Nanobody substitutions against a Streptomyces IPT/TIG domain-containing protein

The target is an IPT/TIG domain-containing protein from Streptomyces, or possibly one domain of it: MPMSPNRGPTAGGTLVTITGAYLAGTREVLFGSRPATHITQVSPTQVTAVSPAGNGVAGVTLITAAGVSNAAPFY

The starting binder is a 126-residue nanobody: QVQLVESGGGLVQAGGSLRLSCAASGLTLSDYDTAWFRRAPGKEREFVAAISGIMGFTYYADSVKGRFTISRDHAKNTVSLQMNSLRPEDTAVYYCAARGPKYVFPVNSAEQYDYWGQGTRVTVSA

The target site combines strands and loops. The strands supply hydrophobic side chains, including I18, V60, L62 and A72, along with G59, where the lack of a side chain leaves the backbone accessible. The loops supply P2, M3, the aromatic Y22 and a stretch from A66 to A71 that includes the polar S69 and N70.

All structures and binding effects here come from computation rather than measurement. Numbering is sequential along each chain and follows no antibody scheme. Each mutant is made from the best design so far and compared with it.

1. V107N puts an amide in place of a hydrophobic side chain in the binder's CDR3. The starting design has no reliable placement on the target, so the contacts of its residues are unknown. The prediction for the binder is that V107N makes it bind worse. The mutant cannot be placed reliably either, so contacts offer no explanation.

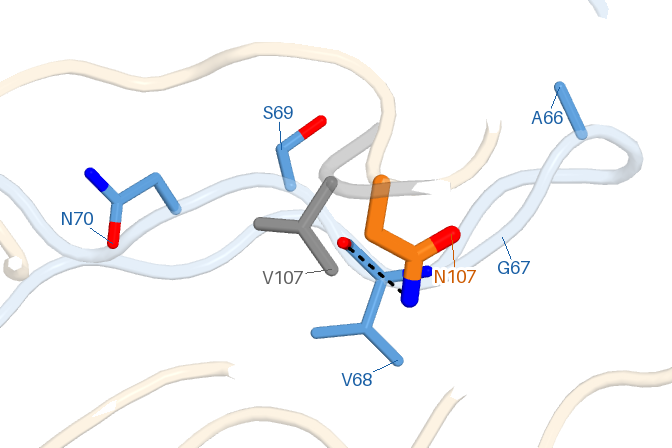
V107N is shown near target residues A66 to N70, with the old side chain gray, the new one orange and the target's residues blue. Only one of the repeated predictions is pictured each time, with dashes for its possible hydrogen bonds; some don't hold up in repeat predictions, and the text doesn't count them.

2. P106W exchanges a CDR3 proline for a bulky tryptophan. This substitution tends to worsen predicted binding. The pose remains uncertain, but proline restricts the backbone, and its removal may change the shape of the loop.

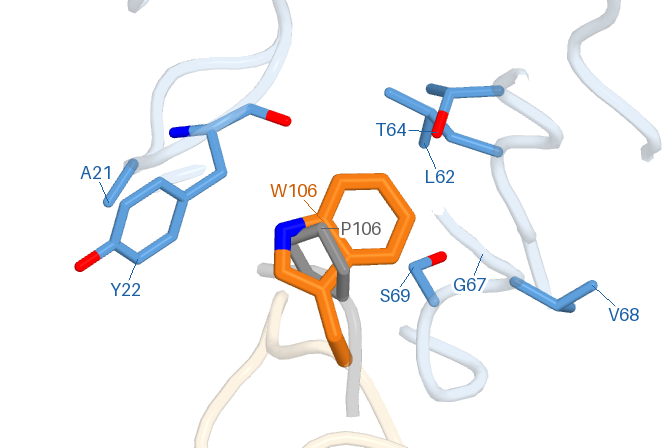
P106W is shown with target residues including Y22, L62 and G67.

3. M55G removes a flexible, hydrophobic side chain from CDR2. It appears detrimental to computed binding. No contacts can be assigned, although glycine generally offers less surface to bury and loosens the backbone.

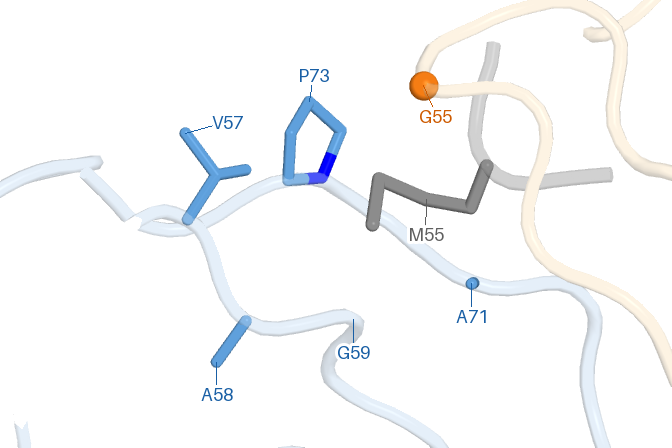
M55G is shown with target V57, A58, G59, A71 and P73.

4. P106S replaces the CDR3 proline with a small polar residue. For this mutant, the predicted affinity declines. Its placement is unresolved, but since a small and a large replacement both fare worse, the proline ring itself may matter.

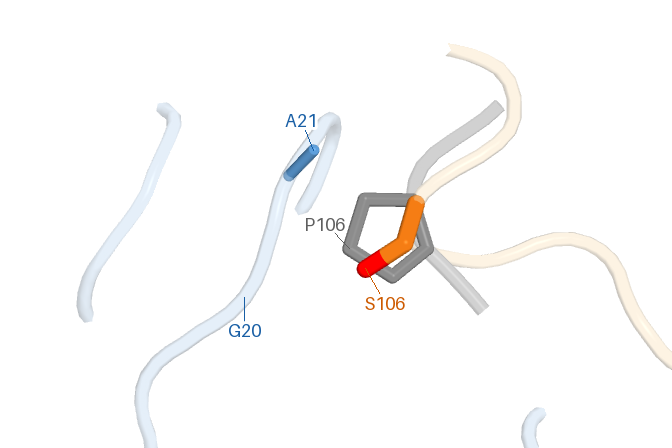
P106S is shown near target G20 and A21, with the old binder laid onto the new pose.

5. S109W puts a large aromatic group at a CDR3 serine. Once it is in place, the binder is expected to hold the target more loosely. Without a dependable pose, the cause stays open.

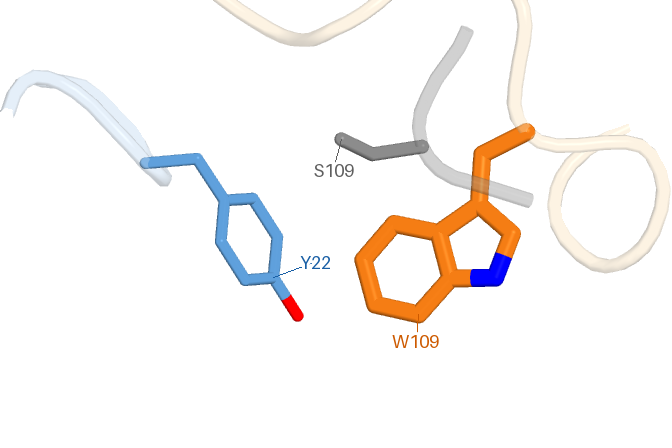
S109W is shown with target Y22.

6. P101I swaps another CDR3 proline for a branched hydrophobic residue. In the model, it makes the binder bind worse. Altered loop geometry is a possibility, with no trustworthy contacts to support it.

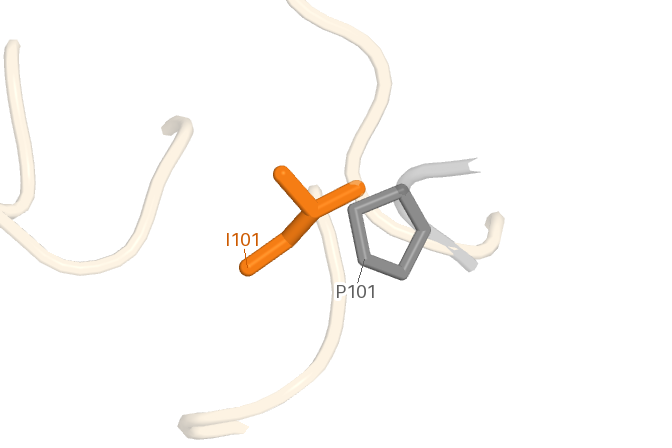
P101I is shown with the old binder laid onto the new pose and no target residue close enough to draw.

7. S109Y gives the CDR3 serine position an aromatic ring while retaining a hydroxyl. This substitution tends to leave predicted binding alone, and it is not kept. The pose is still uncertain, so why tyrosine is tolerated better than tryptophan is unclear.

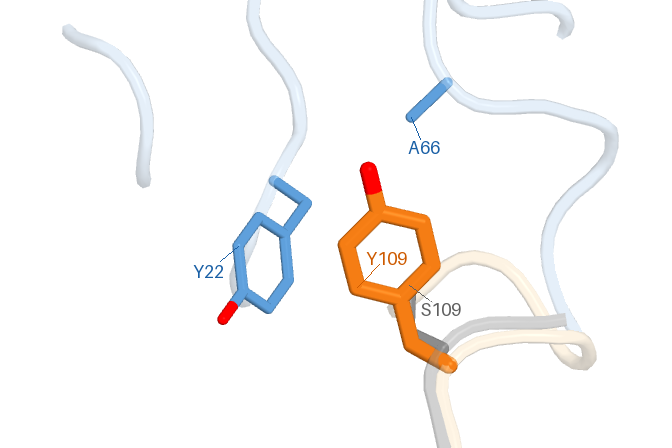
S109Y is shown with target Y22 and A66.

8. S109D introduces a negative charge at the same position. It appears detrimental to modelled binding. No reliable contacts account for this, and size alone does not order the results at this serine.

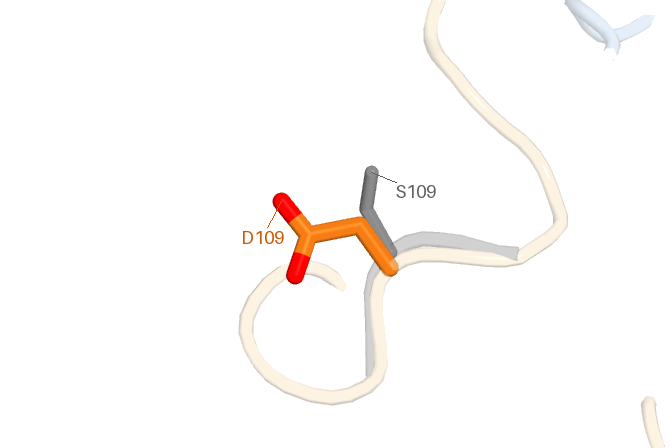
S109D is shown with the old binder superposed on the new pose and no target residue within drawing range.

9. D33Q replaces a CDR1 aspartate with a longer, neutral amide. For this mutant, the computed affinity declines. Its interface is also unresolved, and the starting sequence remains the best design so far.

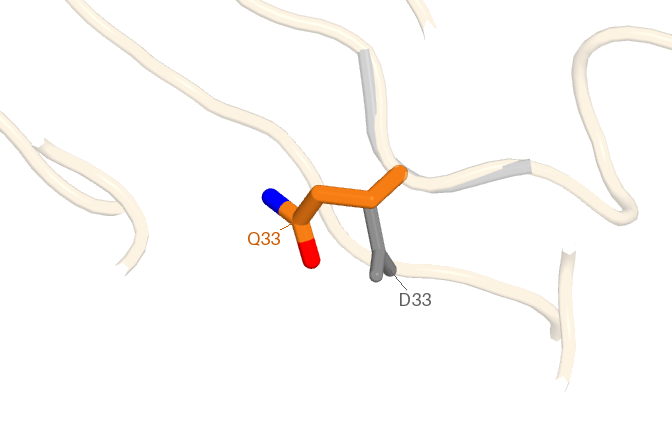
D33Q is shown with the old binder laid onto the new pose and no target residue near enough to appear.

10. F57Y adds a hydroxyl to a CDR2 phenylalanine whose contacts are unknown. With this change, the binder is predicted to bind far more tightly. It now has a well-defined pose, in which Y57 lies against target G59, T61 and A71 and hydrogen bonds to the backbone of G59. The hydroxyl probably anchors the ring to this accessible piece of strand, adding a directional interaction that phenylalanine cannot make. F57Y is carried forward.

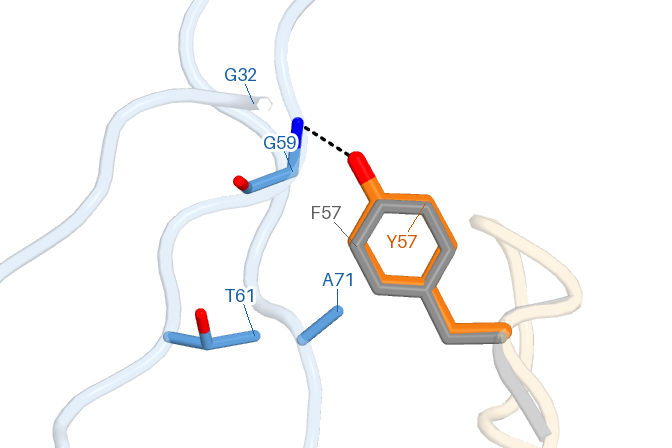
F57Y is shown with target G32, G59, T61 and A71.

11. P106N puts an amide at the CDR3 proline, which in the best design so far rests against target Y22, A66 and G67. The prediction is that it makes the binder bind far worse. The mutant loses its defined pose. As with tryptophan and serine, the likely cost is the loss of a compact ring that both fits the surface and shapes the loop.

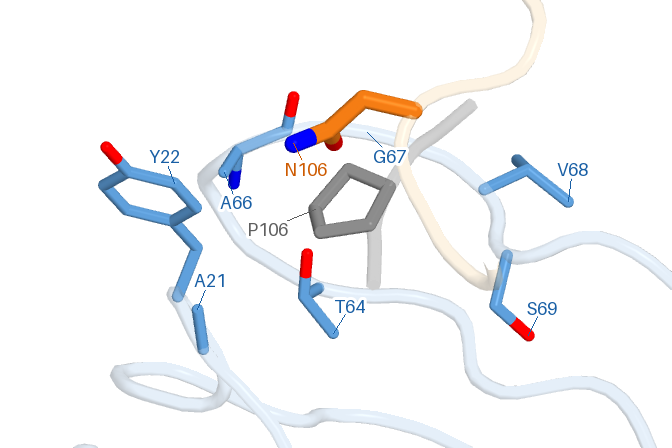
P106N is shown with target residues including Y22, A66 and G67.

12. Consider M55G again, now alongside Y57, where the CDR2 methionine touches target V57, A58, G59, A71 and P73. The substitution worsens computed binding greatly. No reliable pose remains. Methionine can mould itself to this nonpolar patch, which glycine presumably leaves uncovered.

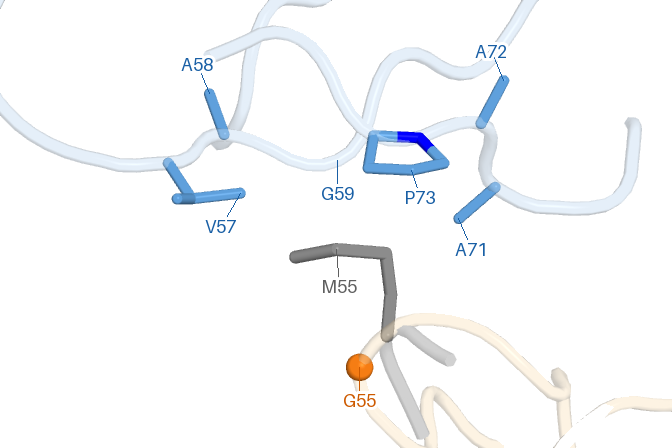
M55G is shown laid onto the earlier design's pose, with target residues including V57, A71 and P73.

13. D33N removes the charge from the CDR1 aspartate, which touches target N70 and hydrogen bonds to it. The substitution appears beneficial to predicted binding. N33 still touches N70, although the hydrogen bond is gone. A neutral group may be easier to bury than a carboxylate. Glutamine is also neutral yet fares worse in the starting design, so length or the surrounding sequence may matter too. D33N joins F57Y in the best design so far.

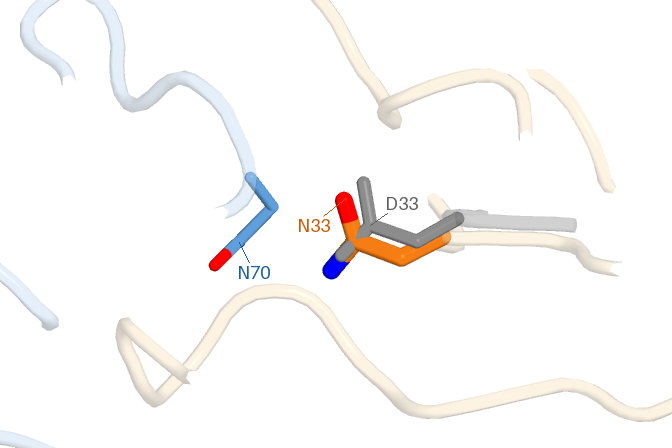
D33N is shown with target N70.

14. V104W enlarges a CDR3 valine that contacts target I18 and L62 and makes backbone-to-backbone hydrogen bonds with target T19 and A21. For this mutant, the predicted affinity declines sharply. W104 reaches target P2, M3, I18, V60, L62, S69 and A72 and hydrogen bonds to the V60 backbone. Elsewhere, binder S52 gains a hydrogen bond to the backbone of target A71, and binder M55 and V107 gain contacts with target A72 and S69, respectively. However, the backbone bonds to T19 and A21 disappear. The indole may fit only by displacing the loop, at a cost the added contacts cannot repay.

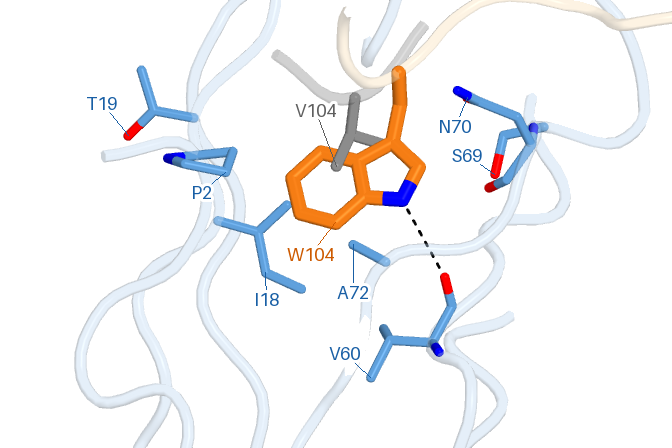
V104W is shown with target residues including I18, T19, V60 and A72.

15. S52Y places an aromatic ring at a CDR2 serine that sits against target N70 and A71. Once it is introduced, the binder is expected to bind far more loosely. The mutant cannot be placed with confidence, which suggests too little room for a ring so close to the target loop.

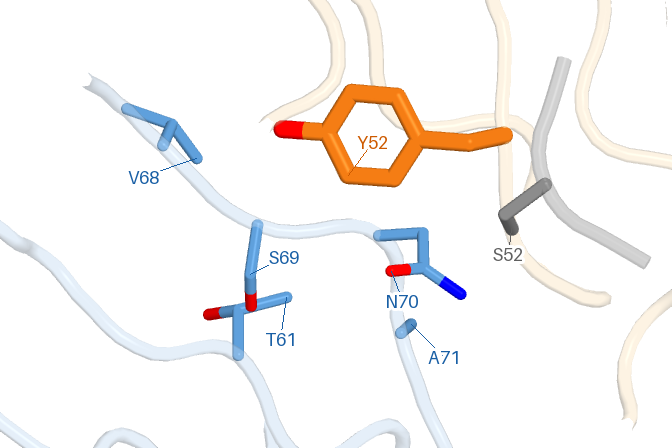
S52Y is shown with target T61 and V68 to A71.

16. P106Q puts a longer amide at the CDR3 proline that meets target Y22, A66 and G67. In the model, it makes the binder bind far worse. The pose again becomes uncertain. Replacements of quite different sizes share this direction of effect, strengthening the inference that proline's ring is what counts.

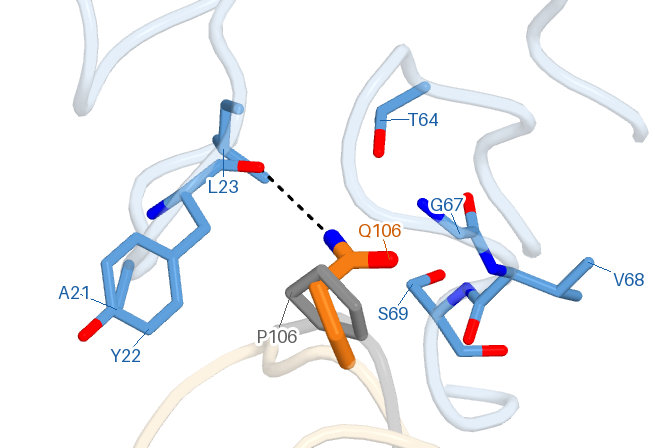
P106Q is shown with target residues including Y22, T64 and G67.

17. Y59G strips the side chain from a CDR2 tyrosine that touches target S69 and hydrogen bonds to the backbone of target S69 and A71. This substitution worsens predicted binding severely. No dependable pose survives, probably because glycine supplies neither the ring surface nor the hydroxyl that holds this target loop.

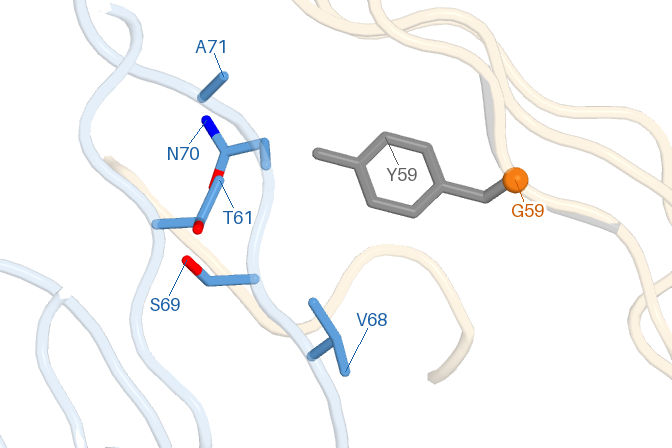
Y59G is shown laid onto the earlier design's pose, with target T61 and V68 to A71.

18. V104F puts a phenyl ring at the CDR3 valine that touches target I18 and L62 and pairs with the backbone of target T19 and A21. It appears beneficial to computed binding. F104 keeps all those interactions and adds contacts with target P2, M3, V60, S69, N70 and A72, while binder M55 also reaches A72. Phenylalanine and tryptophan cover much the same hydrophobic area, but of the two only phenylalanine preserves the backbone pairing, which likely explains their opposite outcomes. V104F is carried forward.

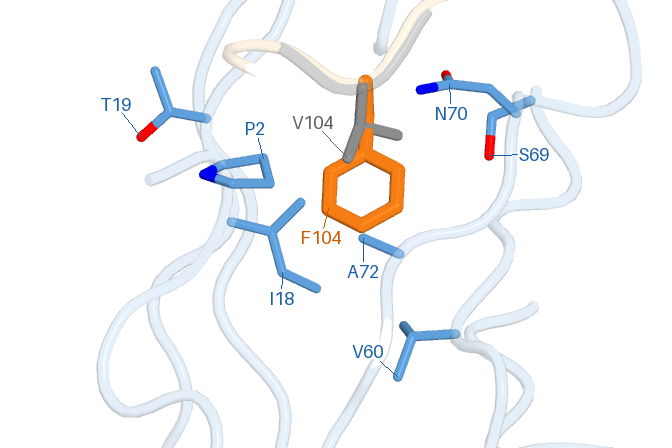
V104F is shown with target residues including P2, I18, T19 and V60.

19. F105R puts a long, positively charged side chain at the next CDR3 position, where phenylalanine lies against target N70 and uses its own backbone to hydrogen bond with that residue's backbone and side chain. For this mutant, the predicted affinity declines steeply. Its placement becomes unreliable. Arginine could in principle make the same backbone bonds, so the ring may help position the loop, or the charge may be poorly tolerated here.

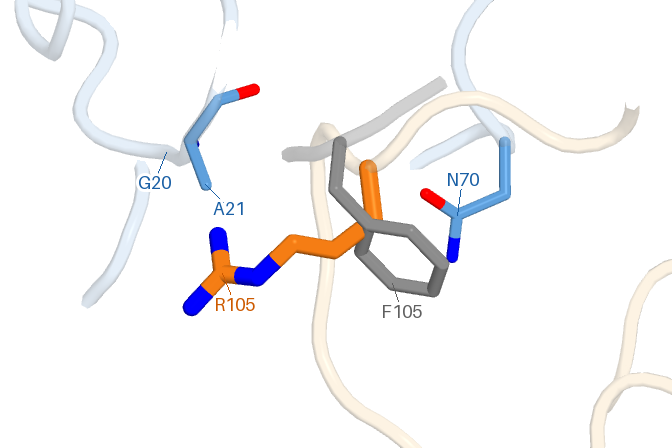
F105R is shown with target G20, A21 and N70.

The best design overall carries D33N, F57Y and V104F, has a confidently modelled interface and is predicted to bind far better than the start: QVQLVESGGGLVQAGGSLRLSCAASGLTLSDYNTAWFRRAPGKEREFVAAISGIMGYTYYADSVKGRFTISRDHAKNTVSLQMNSLRPEDTAVYYCAARGPKYFFPVNSAEQYDYWGQGTRVTVSA

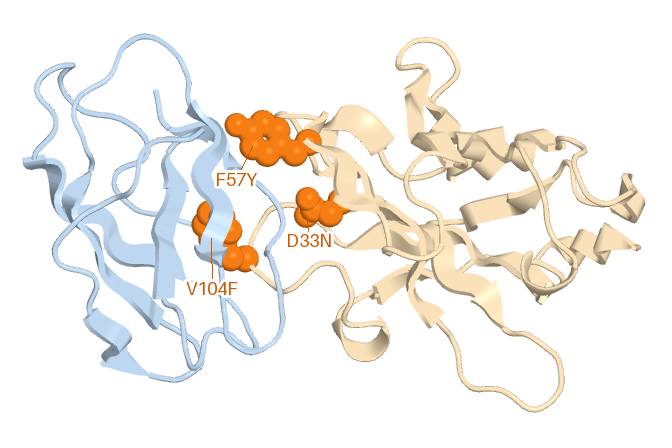
The final complex is shown with the target pale blue, the binder pale orange and the side chains that differ from the start as orange spheres.

The predictions favor a binder that hydrogen bonds to this target's backbone while covering the nonpolar surface beside it. In CDR3, the backbones of F104, F105 and V107 pair with target T19 and A21, N70, and V68, respectively. Position 104 does best with phenylalanine, which extends the hydrophobic contact while keeping that pairing, and the next two positions favor phenylalanine and proline. Binder P106, S109, E111 and Q112 gather around target Y22, although E111 and Q112 are untested by substitution.

In CDR2, the predictions favor tyrosines at 57 and 59 for their bonds to the target backbone, methionine at 55 for the nonpolar patch and a small residue at 52. In CDR1, they favor a short, neutral amide at 33, beside target N70. They argue against replacing P106, trimming binder positions 55 or 59 to glycine, crowding 52, putting arginine at 105, or enlarging 104 so far that its backbone hydrogen bonds are lost.